# Substitutions in a minibinder against a transport-associated OB domain

A methionine on a strand of the target stood at the centre of the binding site, pairing with the starting binder through its backbone while its side chain met both a binder strand and the binder helix. The target was a bacterial transport-associated OB domain, type 1, and the minibinder had 72 residues. All structures and outcomes described here were computed, and none has been tested experimentally.

Target sequence: MRISDPNKLVGKIMKVNPGQDMTEVIIDVGDQAVTATITTGAAHAMNLHNGDEVFAMFNSTSVSLIKDTKEPRRDYGF

Starting binder: SIRIMIVFDDDRDFWLAIKKEGDYLKAYITYDDGKEQEVIYKDGKFENADDLSPEDLEVVEKYIKKFIKVIN

A model of the two together, with the target as the first chain:
Amino acid sequence: MRISDPNKLVGKIMKVNPGQDMTEVIIDVGDQAVTATITTGAAHAMNLHNGDEVFAMFNSTSVSLIKDTKEPRRDYGF
Amino acid sequence: SIRIMIVFDDDRDFWLAIKKEGDYLKAYITYDDGKEQEVIYKDGKFENADDLSPEDLEVVEKYIKKFIKVIN
């Protein structure tokens, strides 16, 4: 059983959606997708492409449970 | 292989994107209000980091060290 652990996820970029100022990067991390929002300048400088393998990490002192049509629930004991 | 790290730090309210650029790392910090900072990390030292607080630099270096472990 895993007790509270920073989420360290290896994922793949599914889509890069550039805006004028901000770019959304959609990352498939298994049974769900994560959206990162960075500046369009940073996204260009990083030369992000669909299929790029990325290391995604979320560092939070709180746990959020999200319920939608999938159950992406992870219980991290606090 | 993994050459990119993307991090959200809820305590500092920023996204951090780190990429390996040959013999150095480049990191892009995007704050909640859309401000962007860029730093270079080479040979265990930051470059171009005068605009970040010591607190943010400490956090950024922590993530950089984790990334180095991942790519090595």
């Amino acid at each position: 059983m895993r007790i509270s652990d920073p989420n360290k996820l290896v994922g793949k970029i599914m889509k890069v959606n550039p805006g004028q100022d901000m770019t959304e990067v959609i990352i498939d991390v298994g049974d769900q997708a994560v959206t990162a929002t960075i500046t369009t300048g940073a996204a260009h400088a990083m030369n992000l492409h669909n299929g790029d393998e990325v290391f995604a990490m979320f560092n939070s002192t709180s746990v959020s449970l999200i319920k939608d049509t999938k159950e992406p629930r992870r219980d991290y004991g606090f | 292989s993994i050459r990119i790290m993307i991090v959200f730090d809820d305590d500092r309210d920023f996204w951090l994107a780190i990429k390996k650029e040959g013999d150095y790392l480049k990191a892009y910090i995007t704050y909640d209000d859309g401000k962007e900072q860029e730093v270079i990390y080479k040979d265990g030292k930051f470059e171009n980091a005068d605009d970040l607080s010591p607190e943010d630099l400490e956090v950024v270096e922590k993530y950089i060290k984790k990334f180095i472990k991942v790519i090595n």

The binder's first strand ran alongside target F55 to N59, and its other strands covered target T35 to M46. Each candidate was compared with the working design, the best sequence up to that point, and substitutions were carried forward only where stated.

## G34V/E36N

Predicted binding was unchanged by G34V/E36N in the fourth strand. Valine, like glycine, only grazed target M22 and T39. Asparagine stayed against T39 without the glutamate's hydrogen bond, suggesting that this bond was dispensable.

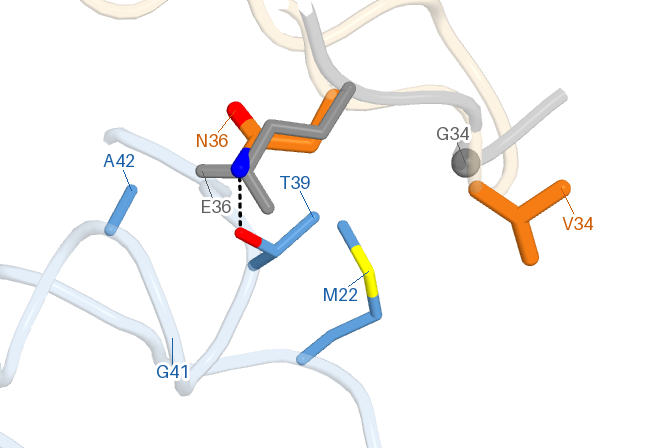
G34V/E36N near target M22, T39, G41 and A42, with old side chains in gray, new ones in orange and target residues in blue. Each close-up shows one of several predicted models, with close polar atoms joined by dashes; the text goes by what most predictions agree on, which may be fewer bonds.

## D10N

D10N made no appreciable difference to predicted affinity. The loop aspartate had hydrogen-bonded to target S60 and the backbone of N59, whereas the neutral asparagine only brushed N59. The binder shifted, bringing its F8 against target A36 and its V70 against target K8, which may have compensated.

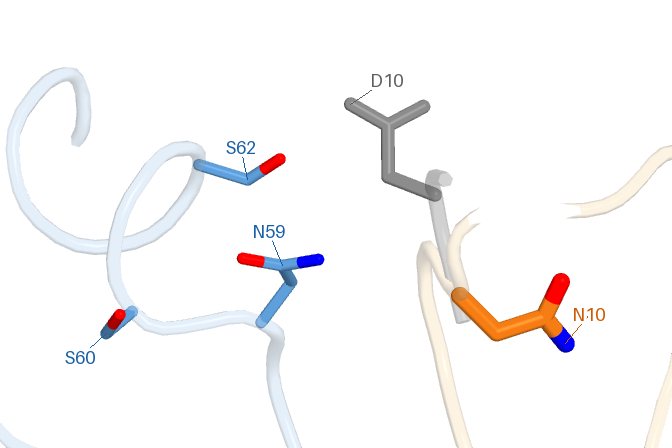
D10N beside target N59, S60 and S62.

## I2P

With I2P, predicted binding improved, and the candidate became the working design. This N-terminal loop position kept its contacts with target E53 and F55 and exchanged V10 for V54. Farther along, binder F8 gained target I27, V34 and A36, although binder D10 lost its backbone bond to N59. Proline restricts the backbone and may have set a better entry into the first strand.

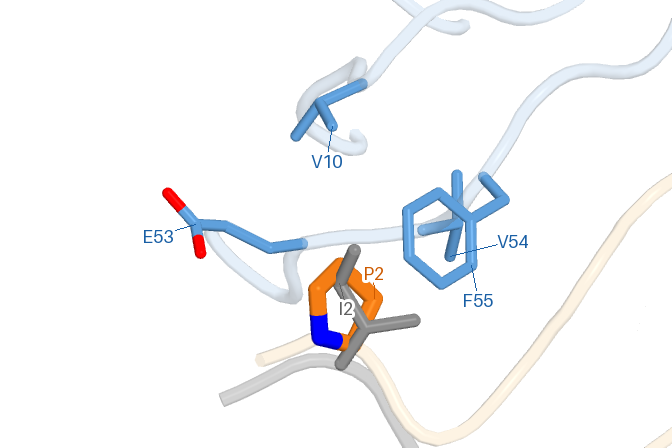
I2P with target V10, E53, V54 and F55.

## A17I/T30I

A17I/T30I left predicted binding unchanged. In the second strand, I17 added target I38 to its contact with M46, and in the third, I30 added target A42 to I38 and T39. Binder F8 lost its newly acquired contacts, possibly cancelling the benefit of the extra hydrophobic surface.

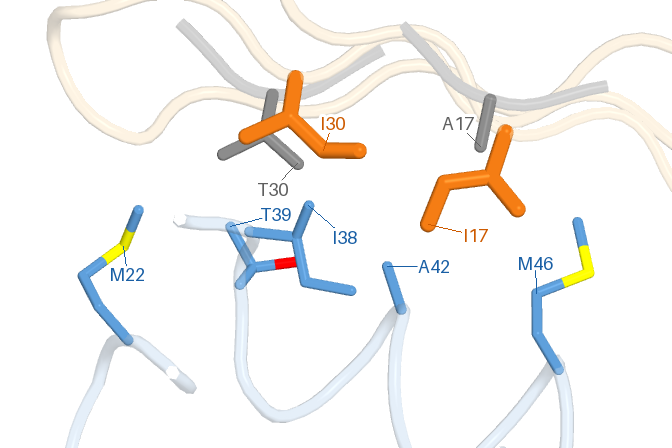
A17I/T30I facing target M22, I38, T39, A42 and M46.

## I6N

Predicted affinity decreased sharply with I6N. The first-strand isoleucine had rested against target I27 while its backbone bonded to F55 and M57. The candidate could not be placed reliably, probably because a polar amide was costly to bury in this hydrophobic seam.

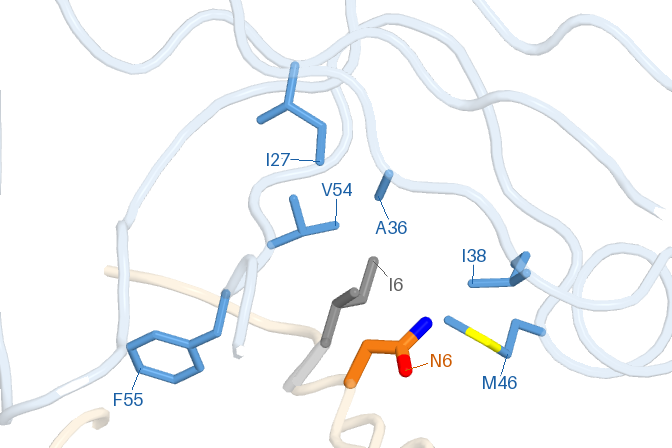
I6N among target I27, A36, I38, M46, V54 and F55.

## K62A/Y63F

The helix substitutions K62A/Y63F reduced predicted binding. Binder K62 had made no lasting target contact, and Y63 had lain against target M57. No dependable complex emerged, so the contacts could not distinguish the loss of the charge from the loss of the hydroxyl.

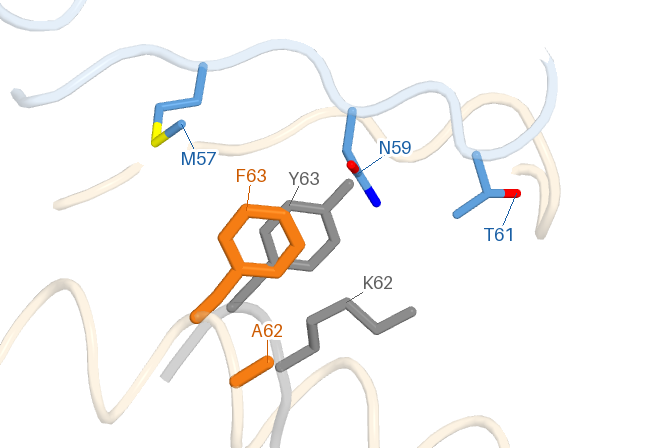
K62A/Y63F with target M57, N59 and T61.

## F8Y

F8Y decreased predicted affinity. The first-strand phenylalanine had nestled among target I27, V34, T35, A36 and F58, with its backbone bonded to M57 and N59. With tyrosine, the binder's placement was uncertain, and the largely nonpolar pocket may have lacked room or a partner for the hydroxyl.

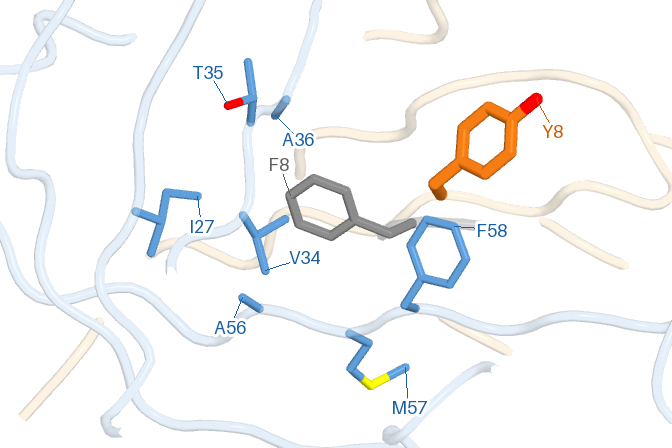
F8Y with target I27, V34 to A36 and A56 to F58.

## T30R

Predicted binding was greatly reduced by T30R. Threonine had sat against target I38 and T39, and arginine yielded no credible binding arrangement. Since isoleucine had been tolerated here alongside A17I, arginine's length or charge was a likelier cause than loss of the hydroxyl.

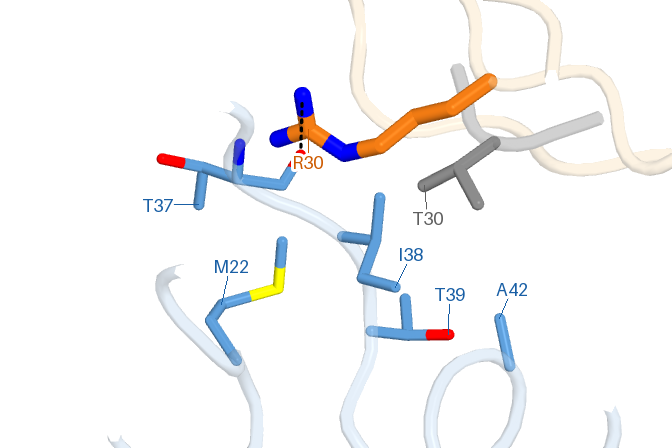
T30R near target M22, T37, I38, T39 and A42.

## R3N/K66E

Predicted affinity increased with R3N/K66E, and both substitutions were kept. Helix residue 66 still touched target M57, and reversing its charge created a salt bridge with target K8. Binder D10 regained hydrogen bonds to target N59 and S60, while binder F8 lost some packing. Loop residue 3 had no persistent contact in either form, making the salt bridge a plausible explanation, although K66E was not examined alone.

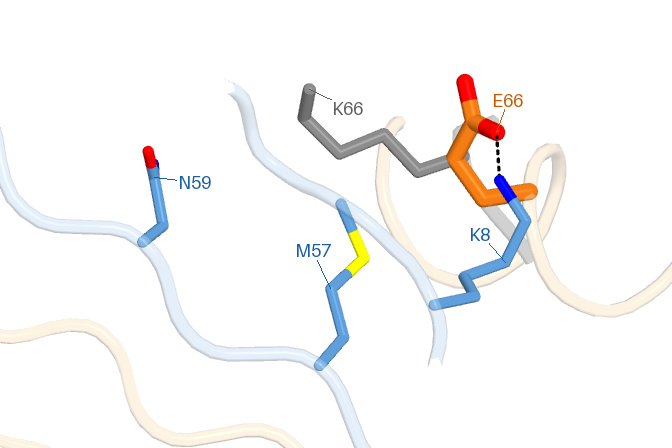
K66E with target K8, M57 and N59.

## M5F

After M5F, predicted binding stayed about the same. The first-strand methionine had contacted target F55, and the ring reached both F55 and M57. Neighbouring binder I4 lost target M46, perhaps offsetting that gain.

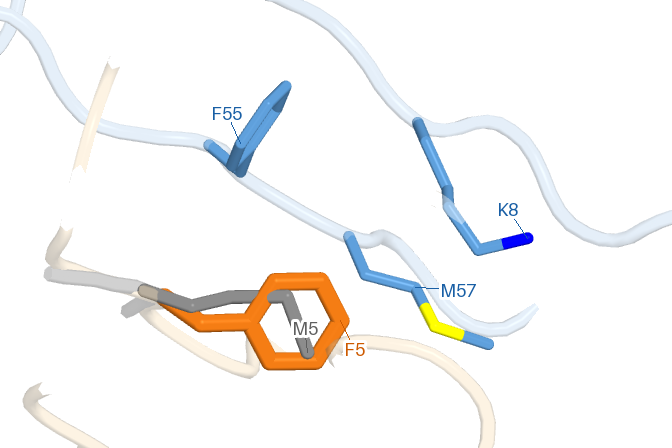
M5F beside target K8, F55 and M57.

## I6K/K19L

I6K/K19L caused a large decrease in predicted affinity. Binder I6 had lain against target I27 within the paired strands, and second-strand K19 had touched target M46 and hydrogen-bonded to its backbone. The candidate found no reliable position on the target. Burying a charge at position 6 would be consistent with the I6N result, but K19L may also have contributed.

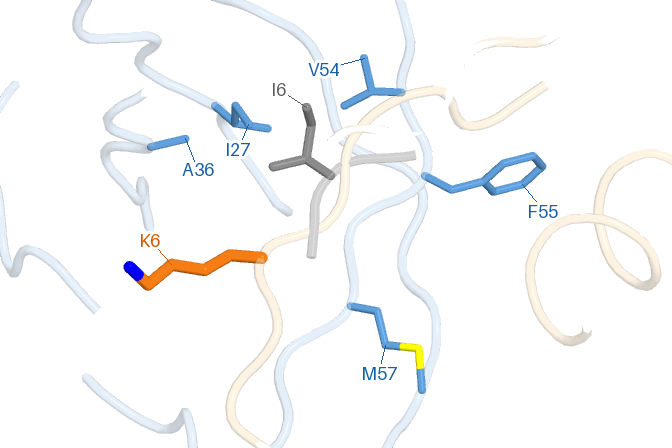
I6K laid onto the working design's pose, with target I27, A36, V54, F55 and M57.

## V7M

V7M reduced predicted binding. Both first-strand side chains met target M57, but adjacent binder F8 lost its backbone bonds to M57 and N59 and its contact with F58. The longer side chain may have pried the paired strands apart.

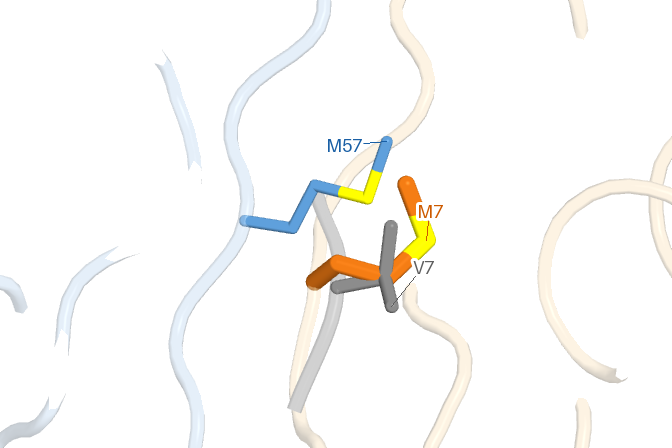
V7M beside target M57.

## M5Y

With M5Y, predicted affinity decreased steeply. Methionine had rested on target F55, whereas the tyrosine candidate had no well-defined placement. Because phenylalanine had been tolerated, the added hydroxyl was the likely problem, perhaps through crowding or burial against target F55 and M57.

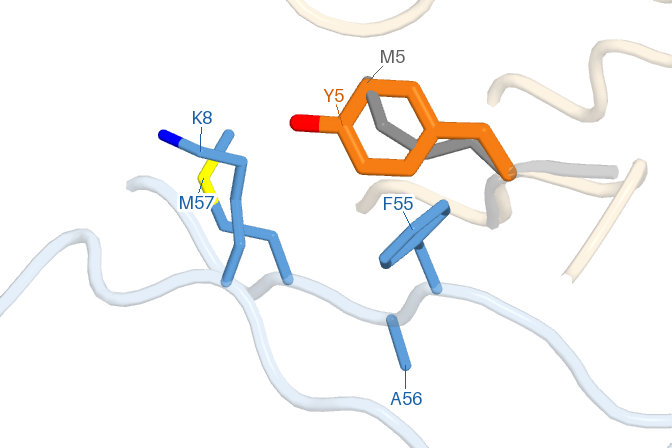
M5Y with target K8, F55, A56 and M57.

## W15Q

Predicted binding was greatly improved by W15Q, which entered the working design. The second-strand tryptophan had covered target T35, A36, T37 and F58, while glutamine only skimmed T37, I38 and F78. Binder F8 recovered target V34 and A36, and binder E66 settled against target K8, although binder D10 lost its backbone bond to N59. Removing the bulky indole may have let F8 seat more fully in the pocket.

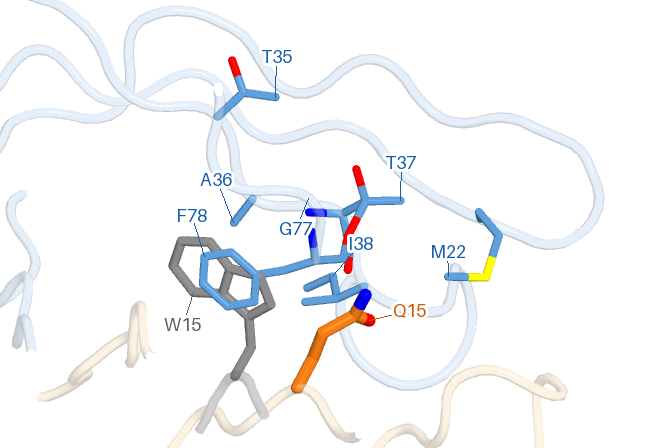
W15Q near target M22, T35 to I38, G77 and F78.

## D9I/D11R

Predicted affinity decreased with D9I/D11R. At the end of the first strand, D9 had hydrogen-bonded to target N59, while isoleucine only grazed N59 and F78. Loop residue 11 went from a light touch on N59 to no lasting contact. The missing hydrogen bond offered an explanation, but the two substitutions were not separated.

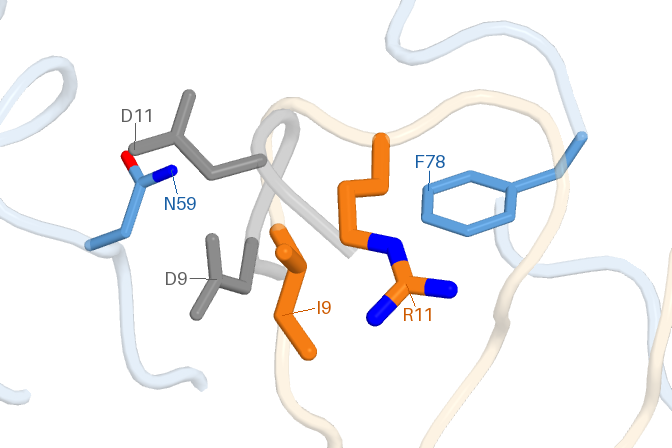
D9I/D11R with target N59 and F78.

## V7A

V7A improved predicted binding and was carried forward. Both valine and alanine made only slight contact with target M57. Along the strand, however, binder I4 exchanged target M46 for L48, binder I6 gained target A36, and binder D10 recovered its backbone bond to N59. Together with V7M, this suggested that a smaller side chain allowed closer strand pairing.

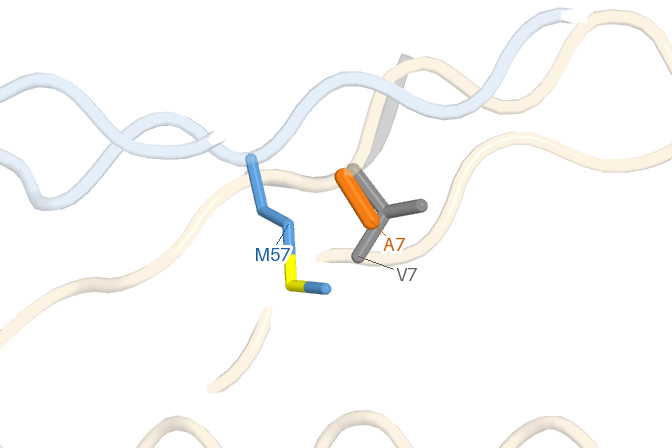
V7A beside target M57.

## P2I

The reversion P2I strongly reduced predicted binding. Isoleucine kept proline's contacts with target E53, V54 and F55 and added V10. Downstream, binder I6 lost target A36, D9 lost its packing against target N59, and D10 lost its hydrogen bond to target S60. Proline's value therefore seemed to lie in positioning the strand that followed it.

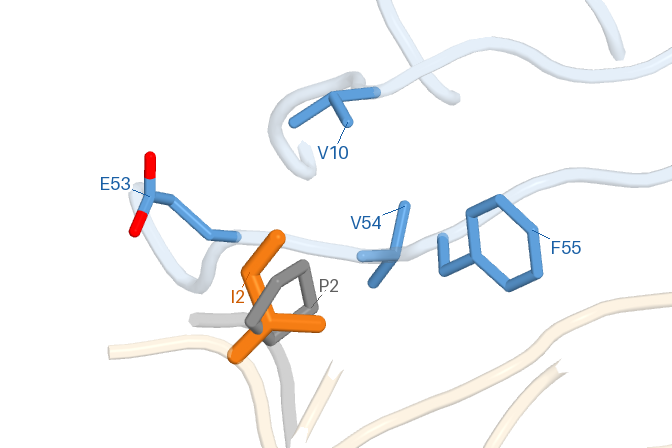
P2I with target V10, E53, V54 and F55.

## F8Y in the A7/Q15 background

In this background, F8Y decreased predicted affinity by a large margin. Tyrosine kept the backbone bond to target M57 but lost the one to N59, and it lay against target F78 instead of I27, V34, T35, A36 and F58. The pocket apparently excluded the hydroxyl even without the nearby binder tryptophan.

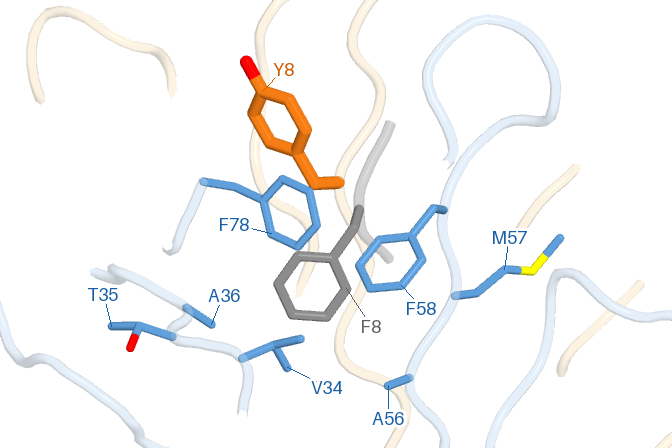
F8Y with target V34 to A36, A56 to F58 and F78.

## The resulting design and the target's preferences

The best design carried I2P/R3N/V7A/W15Q/K66E. Its predicted binding was much improved over the starting binder, and its interface was modelled with confidence.

Final binder: SPNIMIAFDDDRDFQLAIKKEGDYLKAYITYDDGKEQEVIYKDGKFENADDLSPEDLEVVEKYIKEFIKVIN

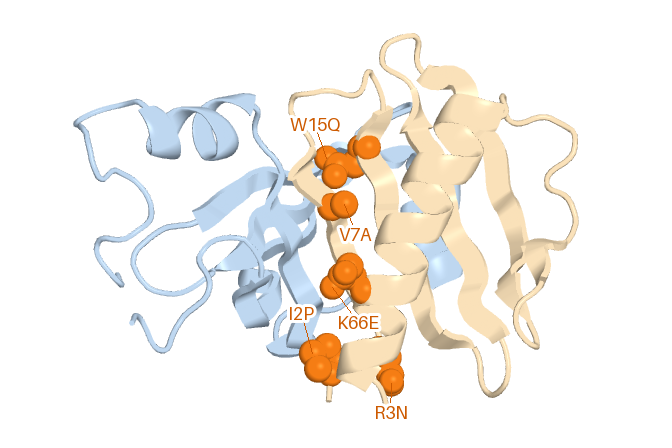
The final complex, with the target in pale blue, the binder in pale orange and side chains that differ from the start as orange spheres.

The predictions favored a binder strand paired with the backbone of target F55 to N59, anchored by nonpolar side chains at positions 4, 6 and 8. Binder I6 and F8 filled the hydrophobic region around target I27 and A36. Proline at position 2, alanine at 7 and glutamine in place of tryptophan at 15 appeared to help the strand settle, so fit across the interface mattered more than contact at any one of these positions.

Around this core, the predictions favored methionine or phenylalanine at position 5 against target F55. Paired substitutions gave less direct support for an acid at 66 opposite target K8, a hydrogen-bonding residue at 9 beside target N59, and tyrosine at 63 against target M57. They disfavored polar or charged residues at 6, tyrosine at 5 or 8, a long side chain at 7, arginine at 30 and a return to isoleucine at 2.